The starting design was an antibody Fv modelled against Rof, a transcriptional antiterminator from Gammaproteobacteria. All structures and binding effects described here were computed, and none was measured.

Target sequence: MTDYRPISCALYSRYEVAILHRTPLRVRWRAADGVTHVETLTPEDLVTRDGEEFLVGHNGAGESRCLRLDRVATVPADAQASPA

Starting design: VH: DVQLQESGPSLVKPSQTLSLTCSVTGDTISSKAWSWIRKFPGNRLEYMGYVLYDGETNYNPSLKSRISITRDTSKNQYYLDLNSVTTEDTATYYCANVLLKYWGQGTLVTVSA VL: DIVLTQSPATLSVTPGNSVSLSCRASQSVRDDLHWYQQKSHESPRLLIKAASTLMSGIPSRFSGSGSGTDFTLSINSVETEDFGMYFCQQNYGFPGTFGGGTKLEIK

Here is the predicted structure of the unmutated complex.
């Protein structure tokens, strides 16, 4: 049983198109340790595991990301990480 | 478990419109994007285009004047229309999701007088 | 369009031996290079995504490597079920394009 809530079709489609055209995405998400990240992600795939959907990609530093879609926000291209 | 199945005529005459249907089960077509691909004799594969959740389309420029991809969300089907076909359009046609992870079984369409 | 050139066109192998299939792109596609298997009378099956990521359910004897313009699909200890066509595919530039394929056949 999961608490995953599917995102809107419009947002899902934005991810699909971004993957297909290799369009970088500016995203905000929070790690398990509570740290908030705002970074540019090169999107690679959308995957479903156990009824949950994930955005797969990598950032500018080459770090891999697998982010549950209901926990990711797309943000303006000029958005910055929150000050510590 | 998304499944896709192509259907339509196996023989089309030159200058006519080739029309195919993709039936989708295990997902709702209005929630995702879907595509058409074809494989020519000699194993050449060509990406034809896609349709988005809201019906917006994007087509391979080589086909743009001849291709139309549409949907009927009440039937959970999407369609390929290829106008003014020639024998060079003889191919196996596949429907697939836009990311090409789930494919139909393919249907051979022969264009012949 | 980005041209993908696969070599060899046909590769004959005795089961149990290992093989490597080549895909070369006309310009860099970074790691946006994917490998498909297509057996007779079947649809294409995605084996490897993003040059080296093995898809779930694909045997570990398959592996991929490369980036930029030169890519390799490797099959360690080929089994009889592995015979068929193999295609590389890129999505770096639209439209996505496919290589001409390599036929893997029994020697």
């Amino acid at each position: 049983m999961t608490d995953y809530r599917p995102i809107s079709c419009a947002l899902y489609s934005r991810y699909e198109v971004a993957i297909l055209h290799r369009t970088p995405l500016r995203v905000r998400w929070r790690a398990a340790d509570g740290v908030t990240h705002v970074e540019t992600l090169t999107p690679e795939d959308l995957v479903t595991r156990d009824g949950e959907e994930f955005l797969v990609g990598h950032n500018g530093a080459g770090e891999s990301r697998c982010l549950r879609l209901d926990r990711v926000a797309t943000v303006p291209a000029d958005a910055q990480a929150s000050p510590a | 478990d998304v499944q896709l199945q192509e259907s339509g005529p196996s023989l089309v005459k030159p200058s006519q419109t080739l029309s195919l249907t993709c039936s989708v089960t295990g997902d709702t077509i209005s929630s995702k994007a879907w595509s058409w691909i074809r494989k020519f004799p000699g194993n050449r594969l060509e990406y034809m285009g896609y349709v988005l959740y809201d019906g917006e389309t994007n087509y391979n420029p080589s086909l743009k004047s001849r291709i139309s991809i549409t949907r009927d969300t009440s039937k959970n089907q999407y369609y390929l229309d290829l106008n003014s076909v020639t024998t060079e359009d003889t191919a196996t046609y596949y429907c697939a999701n836009v990311l090409l992870k789930y494919w139909g079984q393919g249907t051979l369409v022969t264009v012949s007088a | 369009d980005i041209v993908l050139t696969q070599s060899p066109a046909t590769l004959s192998v005795t089961p149990g031996n290992s093989v490597s299939l080549s895909c070369r792109a006309s310009q860099s596609v970074r790691d946006d290079l994917h490998w498909y298997q297509q057996k007779s009378h079947e649809s294409p099956r995605l084996l490897i995504k993003a040059a080296s990521t093995l898809m779930s359910g694909i045997p570990s004897r398959f592996s991929g490597s490369g980036s930029g313009t030169d890519f390799t699909l490797s099959i360690n200890s080929v089994e009889t079920e592995d015979f068929g066509m193999y295609f590389c595919q890129q999505n770096y530039g639209f439209p996505g394009t496919f290589g001409g394929g390599t036929k893997l056949e029994i020697k």

Numbering runs sequentially along each chain, and antibody residues are labelled heavy or light. The heavy chain lay along the target helix spanning Cys9 to His21, while heavy Lys101 reached Asp45 and Leu46 on a target strand. The light chain met the end of the helix and the following loop, where light Asp32 paired with target Arg22. Each candidate was compared with its parent, the best design up to that point.

Heavy Ser31Ile made the modelled interaction much weaker. The serine, in CDR-H1, had only grazed target Cys9 and Tyr12. The mutant could not be placed reliably, perhaps because a branched side chain needed more room than the site offered.

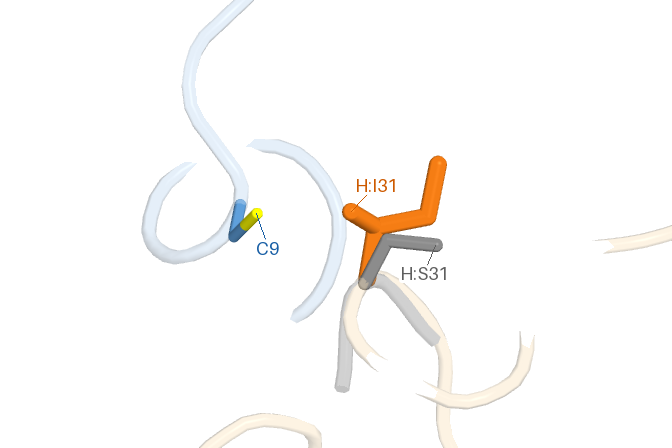
Heavy Ser31Ile is shown beside target Cys9, with the old side chain in gray, the new one in orange and the target in blue. The close-ups each come from a single predicted structure, whose polar contacts are dashed; the text counts only contacts that most of the models share.

Light Asn91Trp left the modelled interaction about as strong as before. The larger CDR-L3 side chain turned a glancing contact with target Leu20 into real packing, and heavy Val98 also met that leucine. The added hydrophobic contact brought no evident benefit, and the parent was retained.

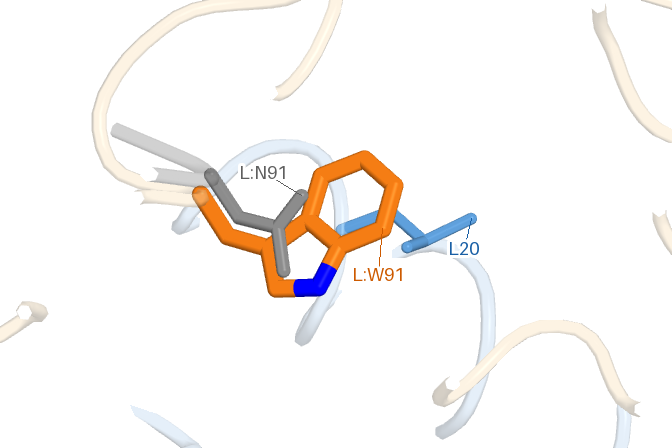
Light Asn91Trp is shown with target Leu20.

With heavy Lys32Arg, predicted binding was essentially unchanged. Arginine kept this CDR-H1 position against target Tyr12 and added a salt bridge to target Glu53. The cost of stripping water from the charges may have offset their attraction, and the mutation was not adopted.

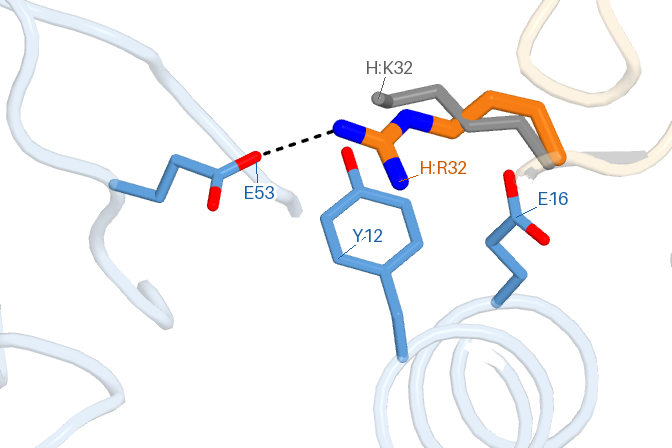
Heavy Lys32Arg is shown with target Tyr12, Glu16 and Glu53.

Heavy Tyr53Leu + light Asp31Ser + light Tyr92Phe weakened the modelled interaction greatly. Heavy Tyr53, in CDR-H2, had rested on target Cys9, Ala10 and Ser13, light Asp31 had sat near the like charge of target Glu44, and light Tyr92 had made no consistent contact. Losing the ring against the helix was a plausible cause, but the candidate had no dependable pose and the mutations were not separated.

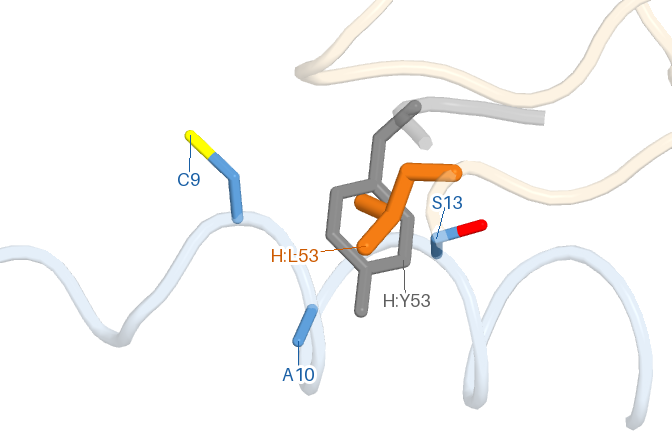
Heavy Tyr53Leu is shown with target Cys9, Ala10 and Ser13.

The modelled interaction became weaker with heavy Lys101Tyr. This CDR-H3 lysine had formed a salt bridge with target Asp45 and a hydrogen bond to the backbone of target Leu46, whereas tyrosine only hydrogen-bonded to the aspartate. Light Lys49 took up a salt bridge to that aspartate and heavy Tyr50 met target Val17, apparently without making up the loss.

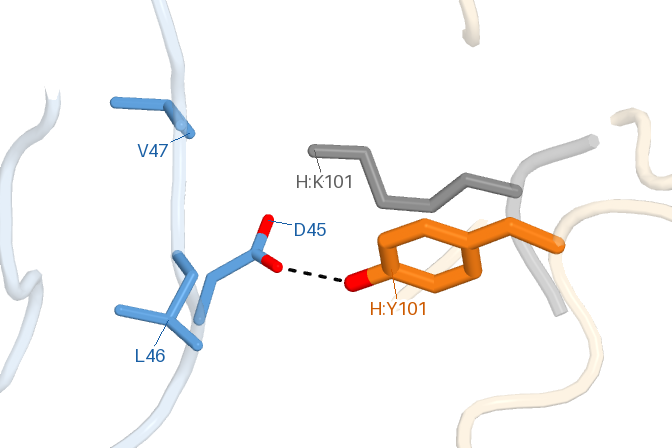
Heavy Lys101Tyr is shown with target Asp45, Leu46 and Val47.

Heavy Leu52Val had no appreciable effect on the modelled interaction. Leucine had lain against target Val17, while the shorter valine merely brushed target Ser13 and Val17. Close packing at this CDR-H2 position seemed dispensable, although the parent kept its leucine.

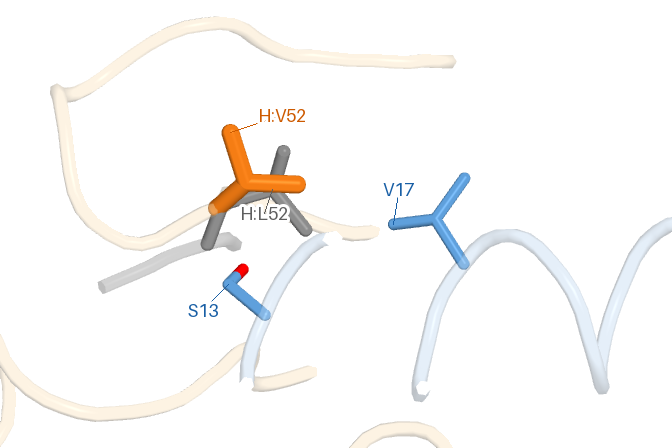
Heavy Leu52Val is shown with target Ser13 and Val17.

Heavy Ser31Trp gave a far weaker modelled interaction. No trustworthy pose emerged once the serine's faint contacts with target Cys9 and Tyr12 were disturbed. Together with the isoleucine result, this suggested that the position needed a small or polar residue.

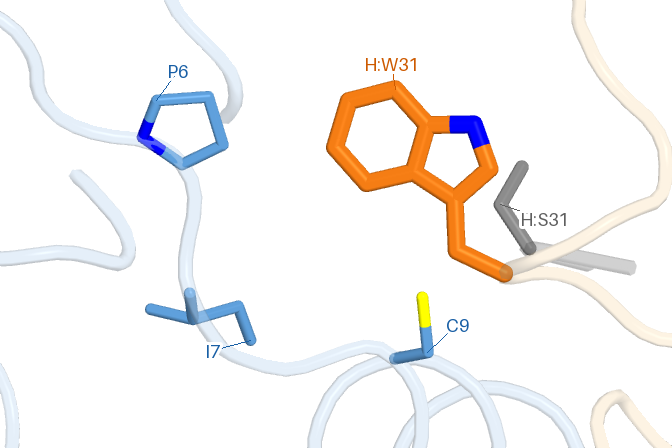
Heavy Ser31Trp is shown with target Pro6, Ile7 and Cys9.

Predicted binding weakened with heavy Ser30Val. Both residues only skimmed target Cys9, so the local contacts did not explain the result. Elsewhere, heavy Ser31 and Leu99 gained packing and light Asp31 left the vicinity of target Glu44, but light Asp32 lost its salt bridge to target Arg22, which may have mattered more.

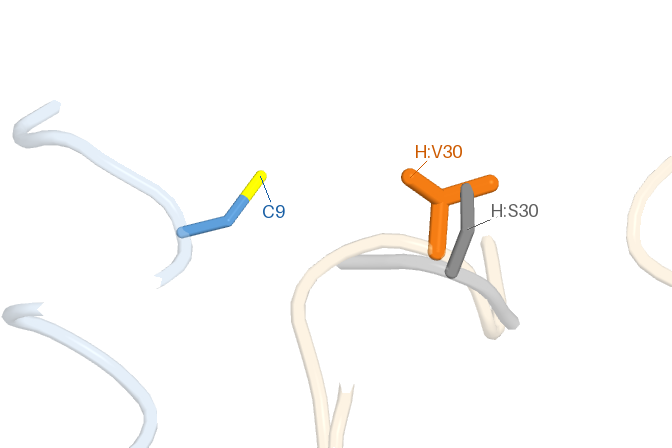
Heavy Ser30Val is shown with target Cys9.

Heavy Ala33His sharply weakened the modelled interaction. The alanine, in CDR-H1, had made a backbone hydrogen bond with target Glu16, and the mutant's placement was uncertain. An imidazole ring probably could not fit where the main chain came so close to the helix.

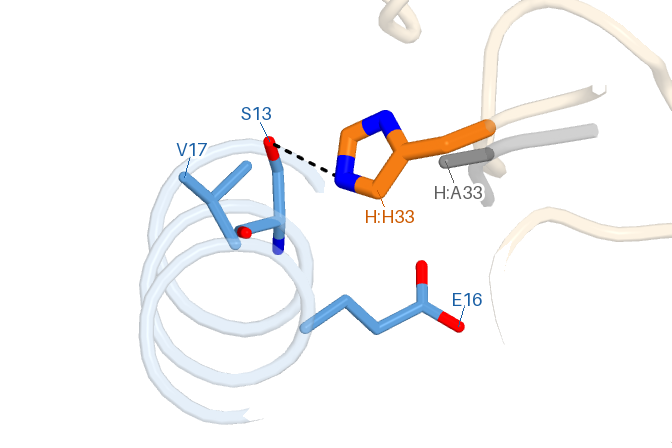
Heavy Ala33His is shown with target Ser13, Glu16 and Val17.

Heavy Lys32Arg + heavy Tyr53Arg + light Asn91Trp strengthened the modelled interaction, and this candidate became the parent. The pose shifted. Where the tyrosine had covered the start of the helix, heavy Arg53 lay against target Cys9 and Tyr12, made backbone hydrogen bonds with target Ser13 and Glu16, and formed a salt bridge with target Glu53. Arginine suited such a site by combining a long aliphatic stem with a charged tip.

Light Trp91 rested on target Leu20 and gained a backbone hydrogen bond with target His21, while heavy Arg32 met target Tyr12 more loosely than lysine had. Heavy Ser31, Leu52 and Asp54 gained helix contacts, but heavy Val98 left target Glu16 and heavy Lys101 released the strand. Since the other two mutations had been neutral alone, heavy Arg53 was the likeliest contributor, though it may have depended on them.

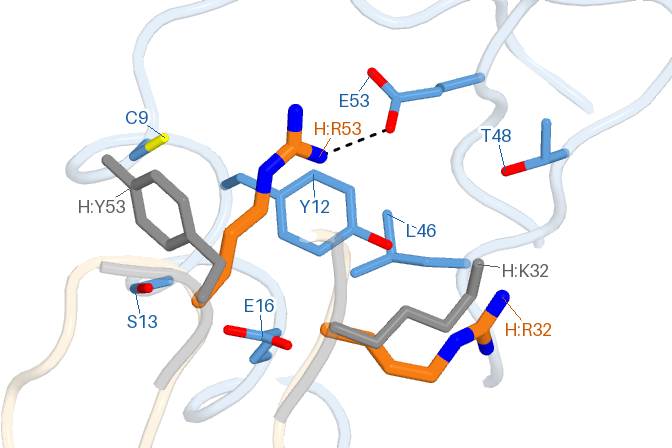
Heavy Tyr53Arg and Lys32Arg are shown with target Cys9, Tyr12, Ser13, Glu16 and Glu53, the old binder being laid onto the new pose.

With heavy Leu52Met, the modelled interaction became much weaker. Leucine in the new parent nestled among target Ser13, Glu16 and Val17, and methionine yielded no reliable pose. Given that valine had been tolerated in the earlier pose, the longer, unbranched chain may have fitted poorly against the helix.

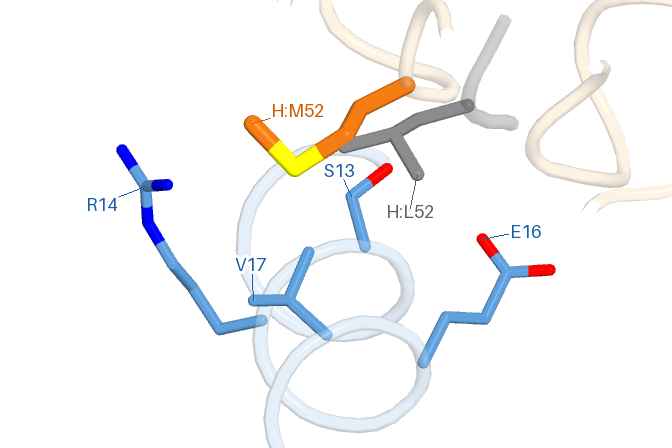
Heavy Leu52Met is shown with target Ser13, Arg14, Glu16 and Val17.

Heavy Lys101Tyr, repeated on this parent, made the modelled interaction stronger and was carried forward. The lysine no longer had a steady partner, and tyrosine lightly touched target Glu44 and Asp45. Heavy Arg32 also gained a hydrogen bond to target Tyr12 as heavy Ser31 lost its own. The reversal probably reflected the shifted pose, in which removing lysine sacrificed no salt bridge, although the faint new contacts did not fully explain the gain.

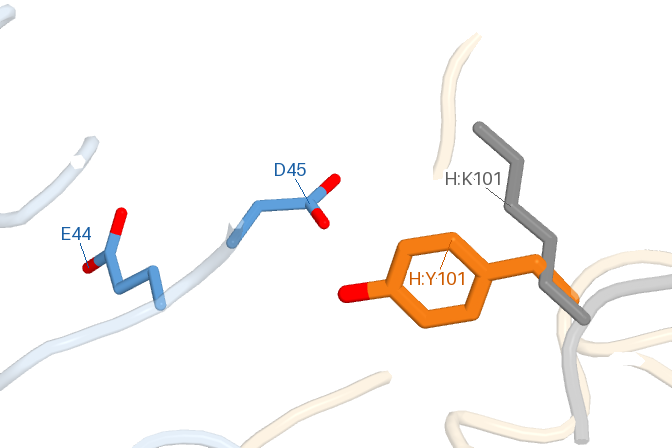
Heavy Lys101Tyr is shown with target Glu44 and Asp45.

Heavy Tyr50Met + heavy Asp54Leu + heavy Leu99Pro left predicted binding far weaker. Methionine preserved the contact with target Leu20. Heavy Leu54 lay on target Cys9 and Tyr12 but lacked the aspartate's hydrogen bonds to target Ser13, and proline gave up the packing of heavy Leu99 against target Ile19, Leu20 and Asp45. The pose moved, and although heavy Arg53 found new salt bridges, heavy Ala33 lost its backbone bond with target Glu16. No single mutation could be blamed.

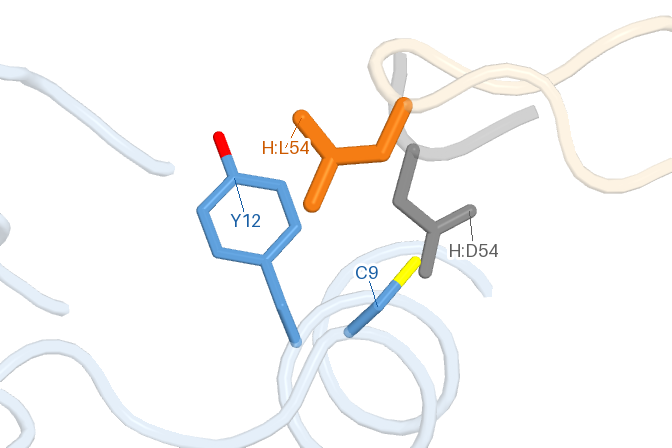
Heavy Asp54Leu is shown with target Cys9 and Tyr12, the old binder being laid onto the new pose.

Light Asp32Asn produced a stronger modelled interaction and was kept. In the parent, this CDR-L1 aspartate leaned on target Arg22 without its original salt bridge. Asparagine held that contact and added hydrogen bonds to the backbone of target Leu20 and His21, while light Arg30 lost its bond to the latter. The likely advantage was that an amide can donate hydrogen bonds to the free carbonyls at the end of a helix, which a carboxylate cannot.

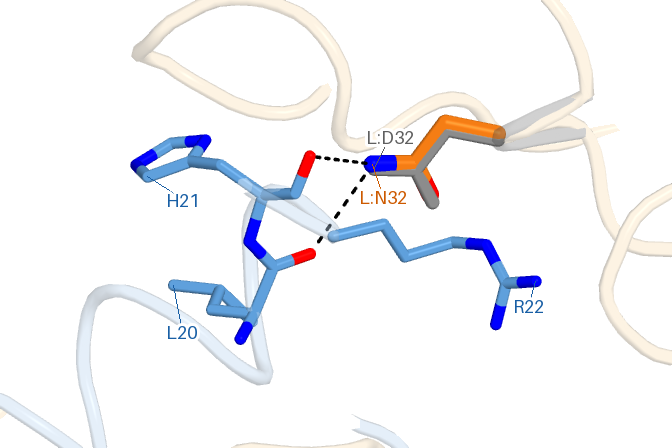
Light Asp32Asn is shown with target Leu20, His21 and Arg22.

Light Arg30Ser + light Trp91Asn + light Pro95Ala made little difference to the modelled interaction, and the parent stood. Serine lost the arginine's hydrogen bond to the backbone of target Arg22, and light position 95 had no consistent contact in either form. Light Asn91 kept both the packing against target Leu20 and the backbone bond with target His21, suggesting that neither required the large ring.

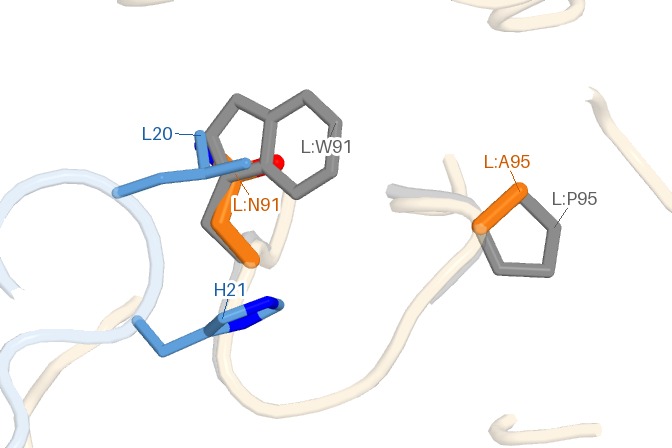
Light Trp91Asn and Pro95Ala are shown with target Leu20 and His21.

The best design overall carried heavy Lys32Arg + heavy Tyr53Arg + heavy Lys101Tyr + light Asp32Asn + light Asn91Trp. Its modelled interaction was far stronger than that of the starting design, and its interface was predicted with confidence.

Final design: VH: DVQLQESGPSLVKPSQTLSLTCSVTGDTISSRAWSWIRKFPGNRLEYMGYVLRDGETNYNPSLKSRISITRDTSKNQYYLDLNSVTTEDTATYYCANVLLYYWGQGTLVTVSA VL: DIVLTQSPATLSVTPGNSVSLSCRASQSVRDNLHWYQQKSHESPRLLIKAASTLMSGIPSRFSGSGSGTDFTLSINSVETEDFGMYFCQQWYGFPGTFGGGTKLEIK

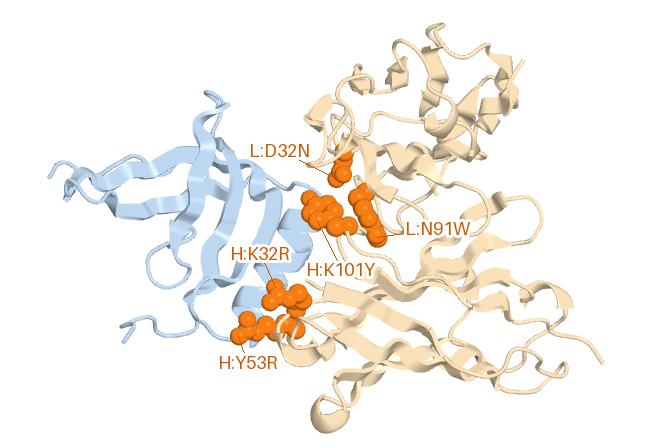
The whole final complex is shown with the target in pale blue, the binder in pale orange and the side chains that differ from the start as orange spheres.

The predictions favored a binder that followed the target helix, with polar contacts at both ends and hydrophobic ones between. Near its start, they favored a long cationic residue at heavy 53, reaching target Glu53, beside a hydrogen-bonding aspartate at heavy 54, facing target Ser13. Target Val17, Ile19 and Leu20 were covered by heavy Tyr50, Val98 and Leu99 and a branched aliphatic residue at heavy 52. At the far end, a neutral hydrogen-bond donor was preferred at light 32, and either tryptophan or asparagine appeared to serve at light 91. The choice at heavy 101 depended on the pose, with lysine favored while it paired with target Asp45 and tyrosine once it did not. The predictions argued against bulk at heavy 31 and 33, valine at heavy 30, methionine at heavy 52, and giving up the polar contacts of heavy 54 together with the packing of heavy 99.